The target is an archaeal DUF4178 domain-containing protein, or possibly one domain of it: MRTYKTVSQAERLRLIRQMPVPMSEADQIQISIIDVRVGGYIQIGNEVYYADEMNRYSETWDGRTTEWFELRLTSLVSGKICYLEWEEDDSIEIYIYTELLKLQALGIGSRDLEEEEDFSYGAELFRYDDDNDATFYRDRSGNGERYYYWDYYNSNDSLCMGIERWDSNSYEAHLGHAVDDRNIRVLVKEG

The starting binder is a 64-residue minibinder: EIKFDKEKLLNADDDDDDDDSDVIKEMKEIYRLLEKRFPGNPELIKDILISLFKKSPQFLKFLR

Backbone model:
Amino acid sequence: MRTYKTVSQAERLRLIRQMPVPMSEADQIQISIIDVRVGGYIQIGNEVYYADEMNRYSETWDGRTTEWFELRLTSLVSGKICYLEWEEDDSIEIYIYTELLKLQALGIGSRDLEEEEDFSYGAELFRYDDDNDATFYRDRSGNGERYYYWDYYNSNDSLCMGIERWDSNSYEAHLGHAVDDRNIRVLVKEG
Amino acid sequence: EIKFDKEKLLNADDDDDDDDSDVIKEMKEIYRLLEKRFPGNPELIKDILISLFKKSPQFLKFLR
Repeated sequence: MRTYKTVSQAERLRLIRQMPVPMSEADQIQISIIDVRVGGYIQIGNEVYYADEMNRYSETWDGRTTEWFELRLTSLVSGKICYLEWEEDDSIEIYIYTELLKLQALGIGSRDLEEEEDFSYGAELFRYDDDNDATFYRDRSGNGERYYYWDYYNSNDSLCMGIERWDSNSYEAHLGHAVDDRNIRVLVKEG
Repeated sequence: EIKFDKEKLLNADDDDDDDDSDVIKEMKEIYRLLEKRFPGNPELIKDILISLFKKSPQFLKFLR
């Protein structure tokens, strides 16, 4: 279960004080987000984040299993918790999720999900992309938690609305923003 | 458009044994740490400091 809360000032100070000396700029350029682990510090644009949890997702469709990965991040600038997800395909696809919404806030219900209807939220039209059963693996846990998801993207794929059902009638909607991997600098790879 | 005066902070008197001096010592310590971790990124350092200390009256004197 994701949380998008803000950590205390004391916790943010702790994360700042514990930060090691960053890798050299030459090393930073050579390191990708896929190499970051718990204890890492990354810069995305004007933000710096600490990674305190690394998770994995898997799904099977038509006999093929795919995986994608997630870092739980805490901003050193605001203390806000967010989640960076990536999937390696032909290229790396990266989204940062910053907001939890209820279906009511989207103006939709479970029937709209079952009918795979597009929906509008704010100024954006979110178009249905796919849905499937998936399994979530928290950190180093060997036990997976099953859930169901529906993914929706706006017209230029700059936003993703990921809707998840964990228990019967328990829905979470997560709003993510696309991140260009060239805008990610790994300052510290791991703890 | 808040601006942070790092020289005023680094030169501020923190010799007294009171709450104001303790806060100034902490601000100096954090600033020096951030400078070592983010050299050449004064905007990031400013944003972190403002967010950490924006509710501290002692910090307001270093803003313009």

The site combines a helical face of the target (Gln9, Arg12, Leu13, Ile16, Arg17), the loop from Met19 to Pro22, and a patch of strands and loops that includes Gln43, Val48, Leu76, Val77 and Leu187. The binder meets it with its second and third helices and the loop between them. Every structure and outcome here is a model's prediction, not a laboratory measurement. Each variant edits the template, the best binder so far, and is compared with it.

Ile48 to Met, in the binder's third helix, leaves predicted affinity about the same. Either side chain rests on the target's Leu76 and Val77, while the binder's Phe38 slips off the target's Leu187. The flexible methionine seems to do the same hydrophobic job, and the template keeps isoleucine.

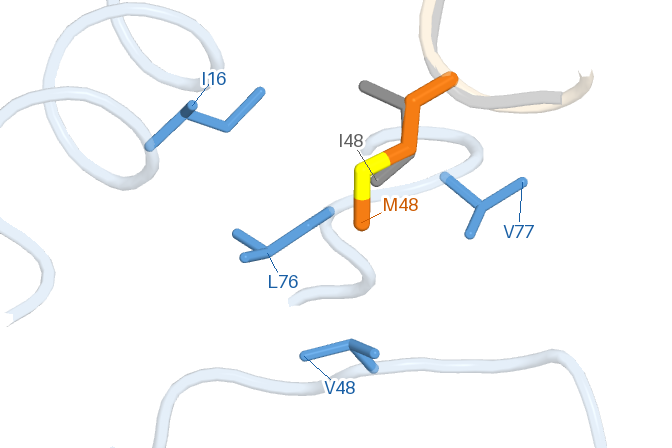
Ile48 to Met near Leu76 and Val77, with the old side chain gray, the new one orange and target residues blue. Dashes in these pictures mark polar contacts in a single prediction; the discussion ignores those that don't recur across predictions.

With Arg37 to Glu, in the second helix, the binder is far less likely to bind, by the model. The arginine lies along the target's Met19, Pro20 and Val21 and hydrogen-bonds to the backbone of Met19 and Pro20. Glutamate is shorter and cannot donate to backbone carbonyls, which may be why the model finds no convincing placement for this variant.

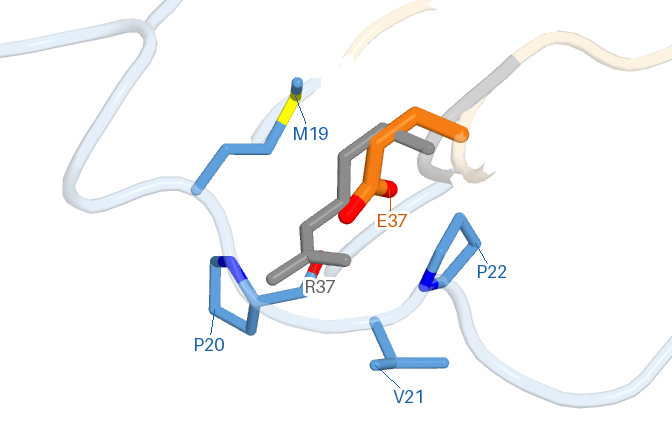
Arg37 to Glu beside the target's Met19 to Pro22.

Ile30 to Arg together with Phe38 to Asp makes the modelled interaction much weaker, and no reliable complex emerges. Ile30 normally sits against the target's Leu13 and Arg17, and Phe38 covers its Met19, Val48 and Leu187. Both edits put charge on a nonpolar contact, so either could be responsible.

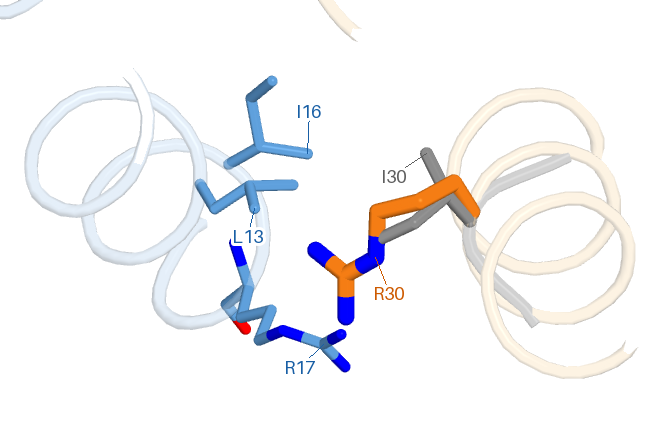
Ile30 to Arg, laid onto the template's pose, near the target's Leu13, Ile16 and Arg17.

Predicted affinity rises with Leu33 to Ile, and this becomes the template. The leucine touches the target's Ile16 and Arg17; isoleucine keeps Arg17, while the binder's neighbouring Leu34 now meets Ile16. Moving the side chain's branch point may let the second helix settle more snugly.

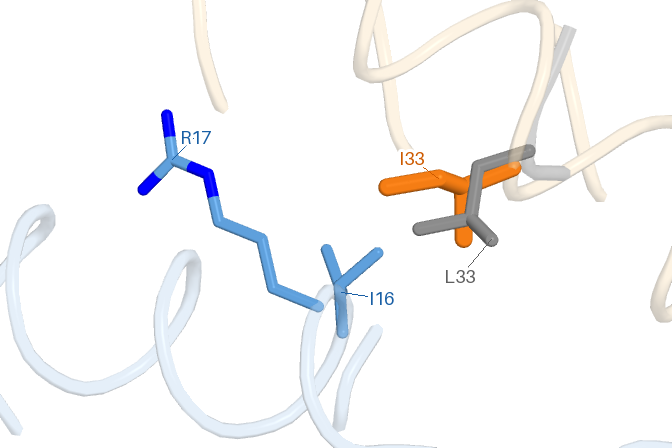
Leu33 to Ile beside the target's Ile16 and Arg17.

A variant with Phe38 to His, Ile48 to Val and Phe53 to Trp is predicted to bind far more weakly. On the target, histidine retains Val48 but gives up Met19 and Leu187, valine reaches Val77 but not Leu76, and tryptophan only grazes Gln9 and Leu13. The binder's Leu52 also trades its backbone hydrogen bond to the target's Gln9 for simple packing. Thinner hydrophobic coverage is a plausible cause, though no edit can be singled out.

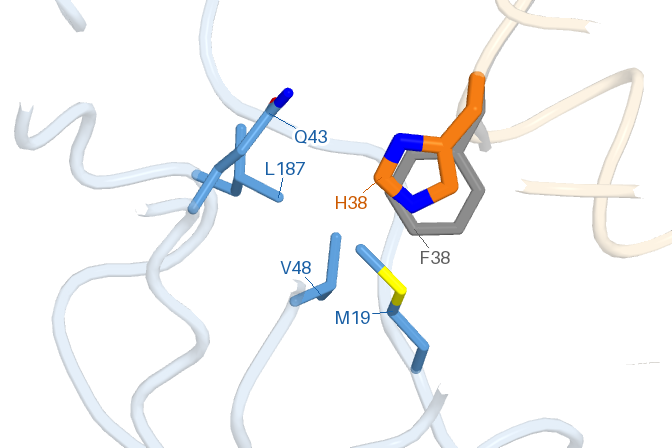
Phe38 to His among the target's Met19, Gln43, Val48 and Leu187.

Asp47 to Asn makes no real difference to the modelled interaction and is not kept. Both residues merely brush the target's Val77 from the third helix, so the charge here seems to matter little.

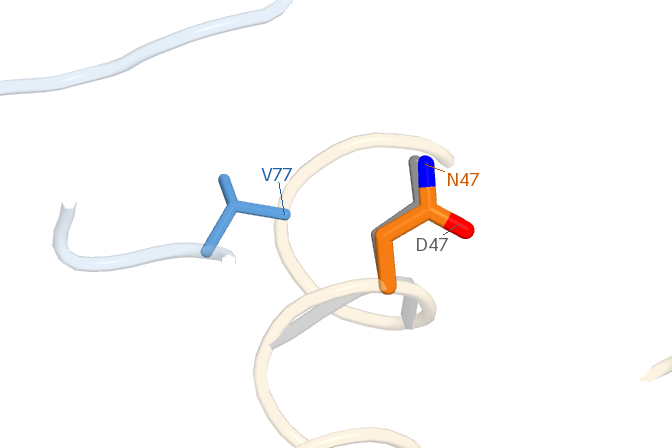
Asp47 to Asn near the target's Val77.

Predicted affinity falls steeply when Phe38 to Tyr is paired with Leu44 to Val. Both original residues lean on the target's Val48, and the variant cannot be placed with confidence. Tyrosine may push a hydroxyl into a greasy patch, or the shorter valine may leave a gap.

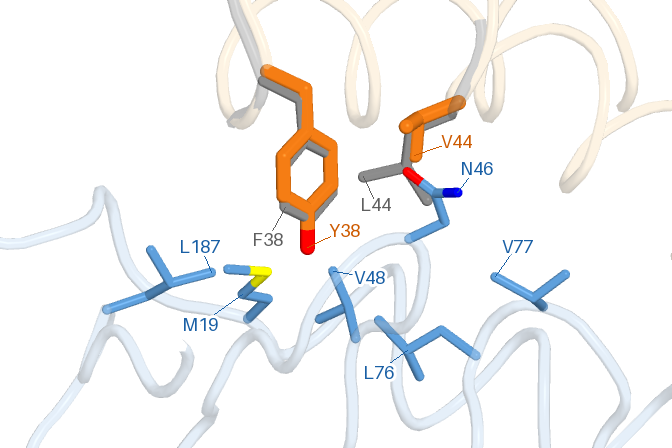
Phe38 to Tyr and Leu44 to Val, laid onto the template's pose, near the target's Met19, Val48 and Leu187.

Phe38 to Leu is about as likely to bind as the template, by the model. Leucine holds the target's Val48 but loses Met19 and Leu187. Meanwhile the binder's Asn41 gains a hydrogen bond to the target's Gln43, and its Leu44 picks up the target's Gln43 and Glu47, perhaps compensating. The ring appears dispensable, although the template retains it.

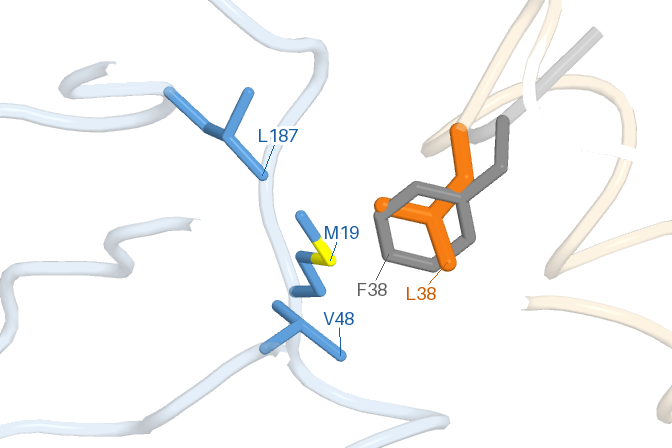
Phe38 to Leu beside the target's Met19, Val48 and Leu187.

The modelled interaction gets stronger with Asp16 to Gly, Lys36 to Ser and Asn41 to Asp, and all three are carried forward. Binder positions 16 and 36 have no lasting contact before or after. In the connecting loop, Asn41 only skims the target's Gln43, whereas aspartate hydrogen-bonds to it. A carboxylate is a good acceptor for a glutamine amide, but the gain belongs to the set of edits.

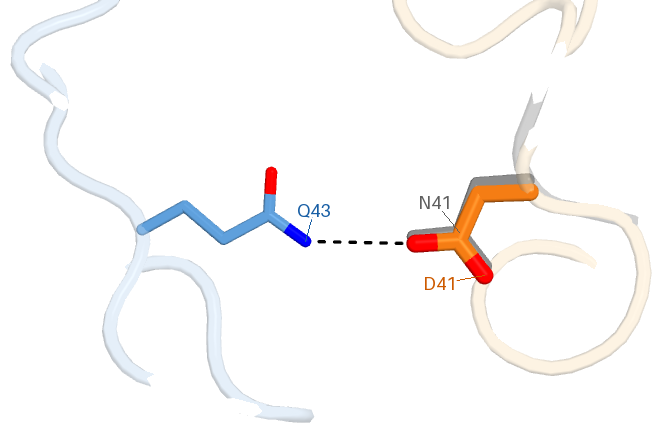
Asn41 to Asp beside the target's Gln43.

Combining Asp22 to Lys with Phe53 to Tyr gives a binder predicted to bind more tightly, and it takes over as the template. Position 22 stays clear of the target, and tyrosine, like phenylalanine, just brushes its Gln9 and Leu13. The contacts do not explain the gain.

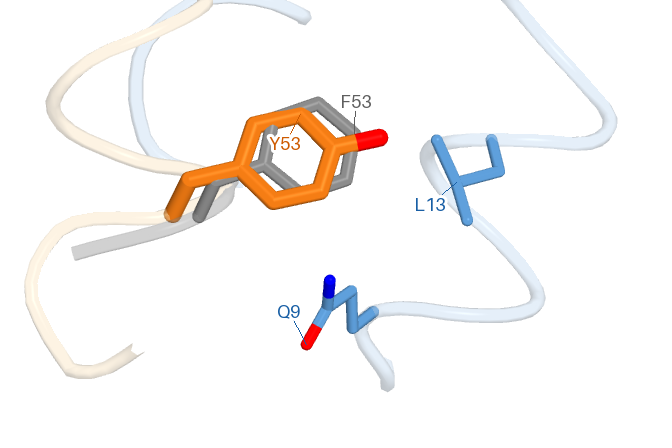
Phe53 to Tyr near the target's Gln9 and Leu13.

Lys25 to Arg leaves predicted affinity essentially unchanged. The edit preserves the charge at a second-helix position that does not engage the target, and lysine stays.

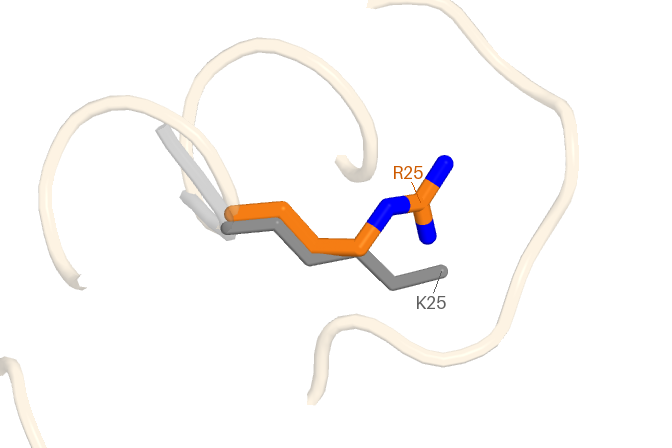
Lys25 to Arg, with no target residue close enough to draw.

With Asp41 to Ile, Leu44 to Ile and Leu52 to Tyr, the modelled interaction gets much weaker. Ile41 cannot hydrogen-bond to the target's Gln43, though Ile44 adds packing there and on Asn46. Tyr52 touches the target's Gln9 and Leu13 but loses Arg12 and the backbone bond to Gln9. Farther off, the binder's Glu26 and Ile30 let go of the target's Arg17, and Ile30 also leaves Ile16, suggesting that the bulky ring may displace the second helix.

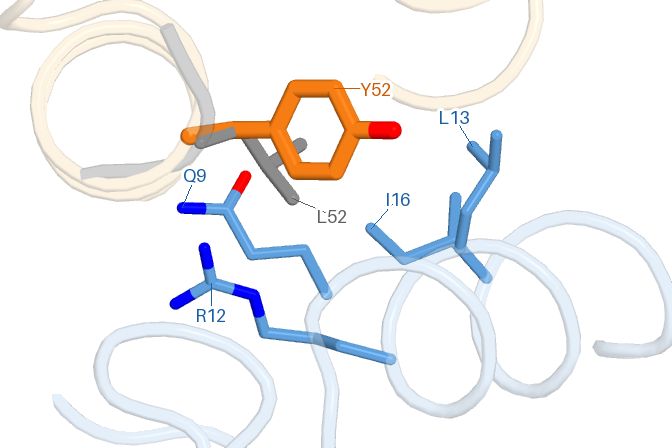
Leu52 to Tyr against the target's Gln9, Arg12, Leu13 and Ile16.

Glu29 to Asp, Ile30 to Asp and Ile33 to Tyr together make the binder much less likely to bind, by the model. The shorter Asp29 loses its salt bridge to the target's Arg17; Asp30 forms one instead, but abandons the packing on Leu13 and Ile16. Tyr33 adds hydrogen bonds to the target backbone at Ile16, Arg17 and Met19, while the binder's Leu34 and Arg37 come off the target's Ile16 and Pro22 respectively. The new polar bonds apparently do not repay the lost packing.

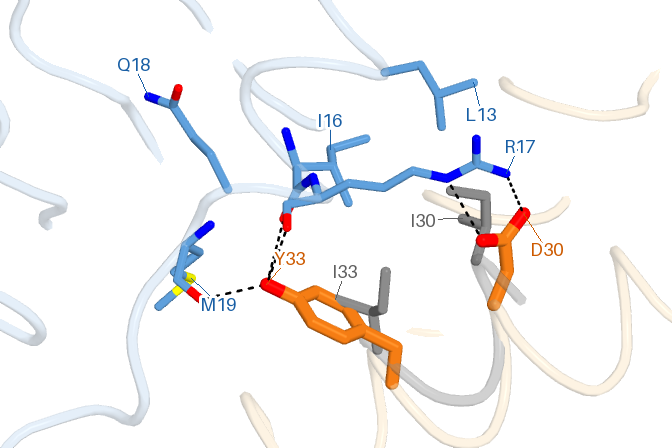
Ile33 to Tyr and Ile30 to Asp near the target's Leu13, Ile16, Arg17 and Met19.

Predicted affinity drops sharply for Glu29 to Gln, Leu34 to Tyr and Leu52 to Asp, with no dependable pose to inspect. Glutamine removes a charge that pairs with the target's Arg17, tyrosine may crowd its Ile16, and aspartate brings a charge to its nonpolar Leu13. Any of these could contribute.

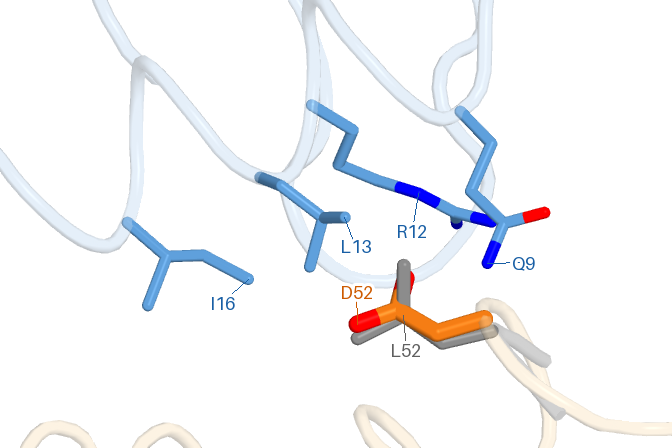
Leu52 to Asp, laid onto the template's pose, near the target's Gln9, Arg12, Leu13 and Ile16.

The variant carrying Glu26 to Asp, Asp41 to Lys and Leu52 to Phe is predicted to bind much more weakly. Asp26 no longer reaches the target's Arg17, although Lys41 still hydrogen-bonds to its Gln43. Phe52 spreads over the target's Gln9, Arg12, Leu13 and Ile16 but loses the backbone bond to Gln9. The binder's Ile30 and Ile33 both leave the target's Ile16, and Ile30 leaves Arg17 too. As with tyrosine, a ring at 52 may gain surface at its neighbours' expense.

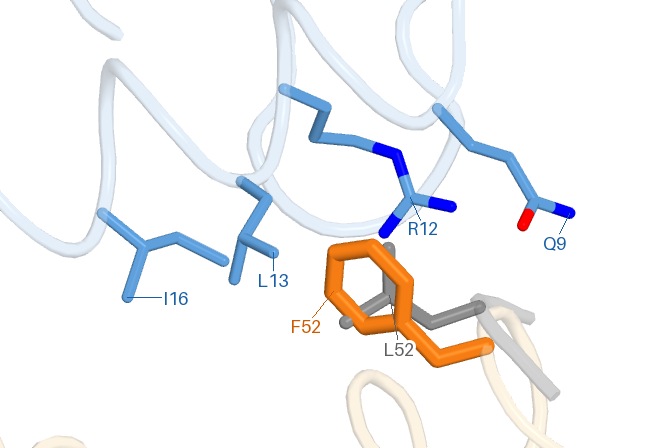
Leu52 to Phe against the target's Gln9, Arg12, Leu13 and Ile16.

Glu29 to Gln, Arg37 to Thr and Ser51 to Val weaken the modelled interaction greatly, leaving the pose uncertain. In the template, Ser51 hydrogen-bonds to the target's Arg12 and the backbone of its Val77, and valine has no hydroxyl to offer. Threonine is probably too short to follow Arg37 along the target loop, and glutamine cannot form the salt bridge to the target's Arg17. The shares of these losses cannot be separated.

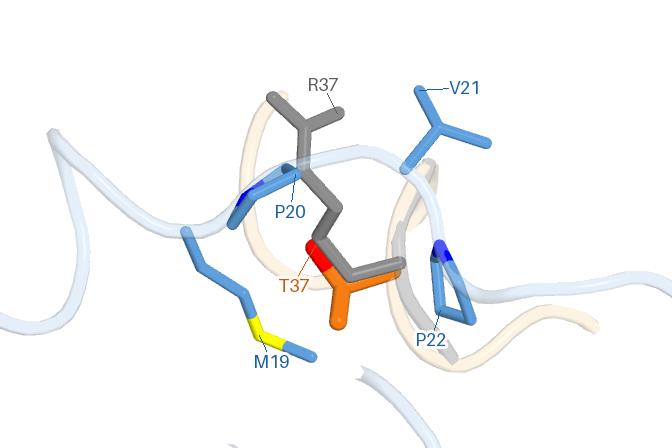
Arg37 to Thr, laid onto the template's pose, beside the target's Met19 to Pro22.

Predicted affinity holds steady with Glu35 to Asp, which is not adopted. Neither acid makes sustained contact from this second-helix position, so side-chain length seems unimportant here.

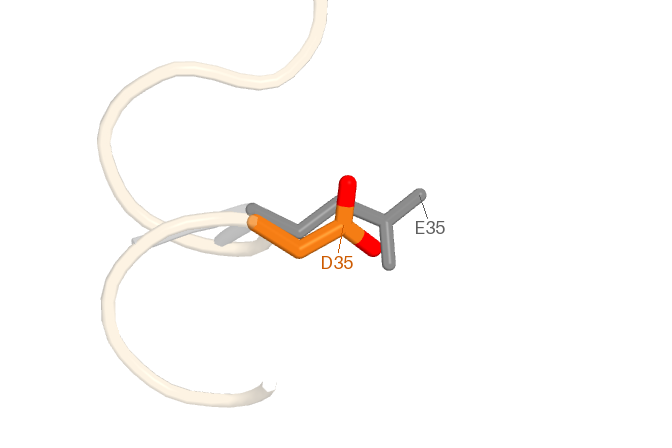
Glu35 to Asp, with no target residue close enough to draw.

Tyr53 to His is less likely to bind, by the model, so tyrosine remains. The smaller, more polar ring loses even the light touch on the target's Gln9 and Leu13, hinting that this edge position contributes despite its slight contact.

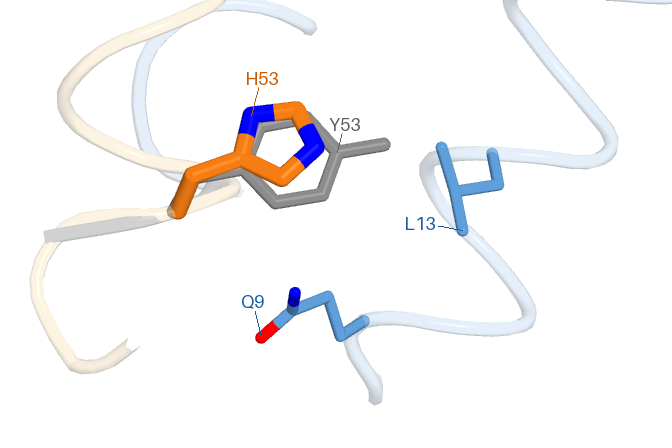
Tyr53 to His near the target's Gln9 and Leu13.

The best design is the template carrying Asp16 to Gly, Asp22 to Lys, Leu33 to Ile, Lys36 to Ser, Asn41 to Asp and Phe53 to Tyr. It has a confidently modelled interface and is predicted to bind far more tightly than the start.

Its sequence is: EIKFDKEKLLNADDDGDDDDSKVIKEMKEIYRILESRFPGDPELIKDILISLYKKSPQFLKFLR

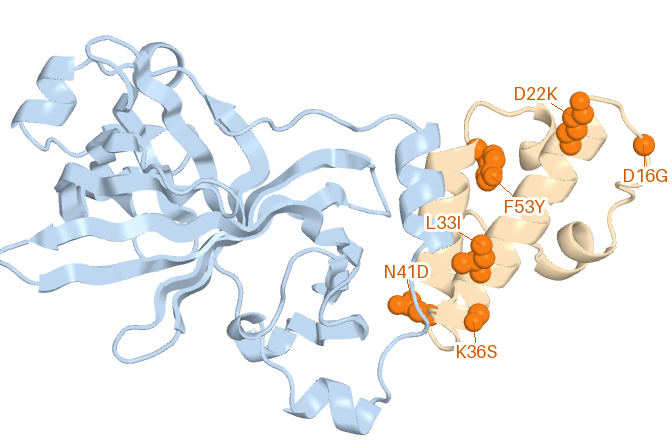
The final complex, with the target pale blue, the binder pale orange and side chains that differ from the start as orange spheres.

Against this target, the predictions favor aliphatic side chains at binder positions 30, 33, 34 and 52 over the target's Leu13 and Ile16, with isoleucine preferred to leucine at 33, and long acids at 26 and 29 reaching the target's Arg17. They favor arginine at 37 along the target's Met19 to Pro22 loop, serine at 51 between its Arg12 and Val77, and aspartate at 41 facing its Gln43. The target's Val48, Leu76 and Val77 suit phenylalanine or leucine at binder position 38, leucine at 44 and isoleucine or methionine at 48, while tyrosine suits the edge at 53.

The clearest things to avoid are glutamate at 37 and histidine at 53, each tested alone. Charges on the hydrophobic contacts, polar rings at 38, shortened acids at 26 or 29 and aromatics at 52 also look unfavorable, though that evidence comes only from combined edits.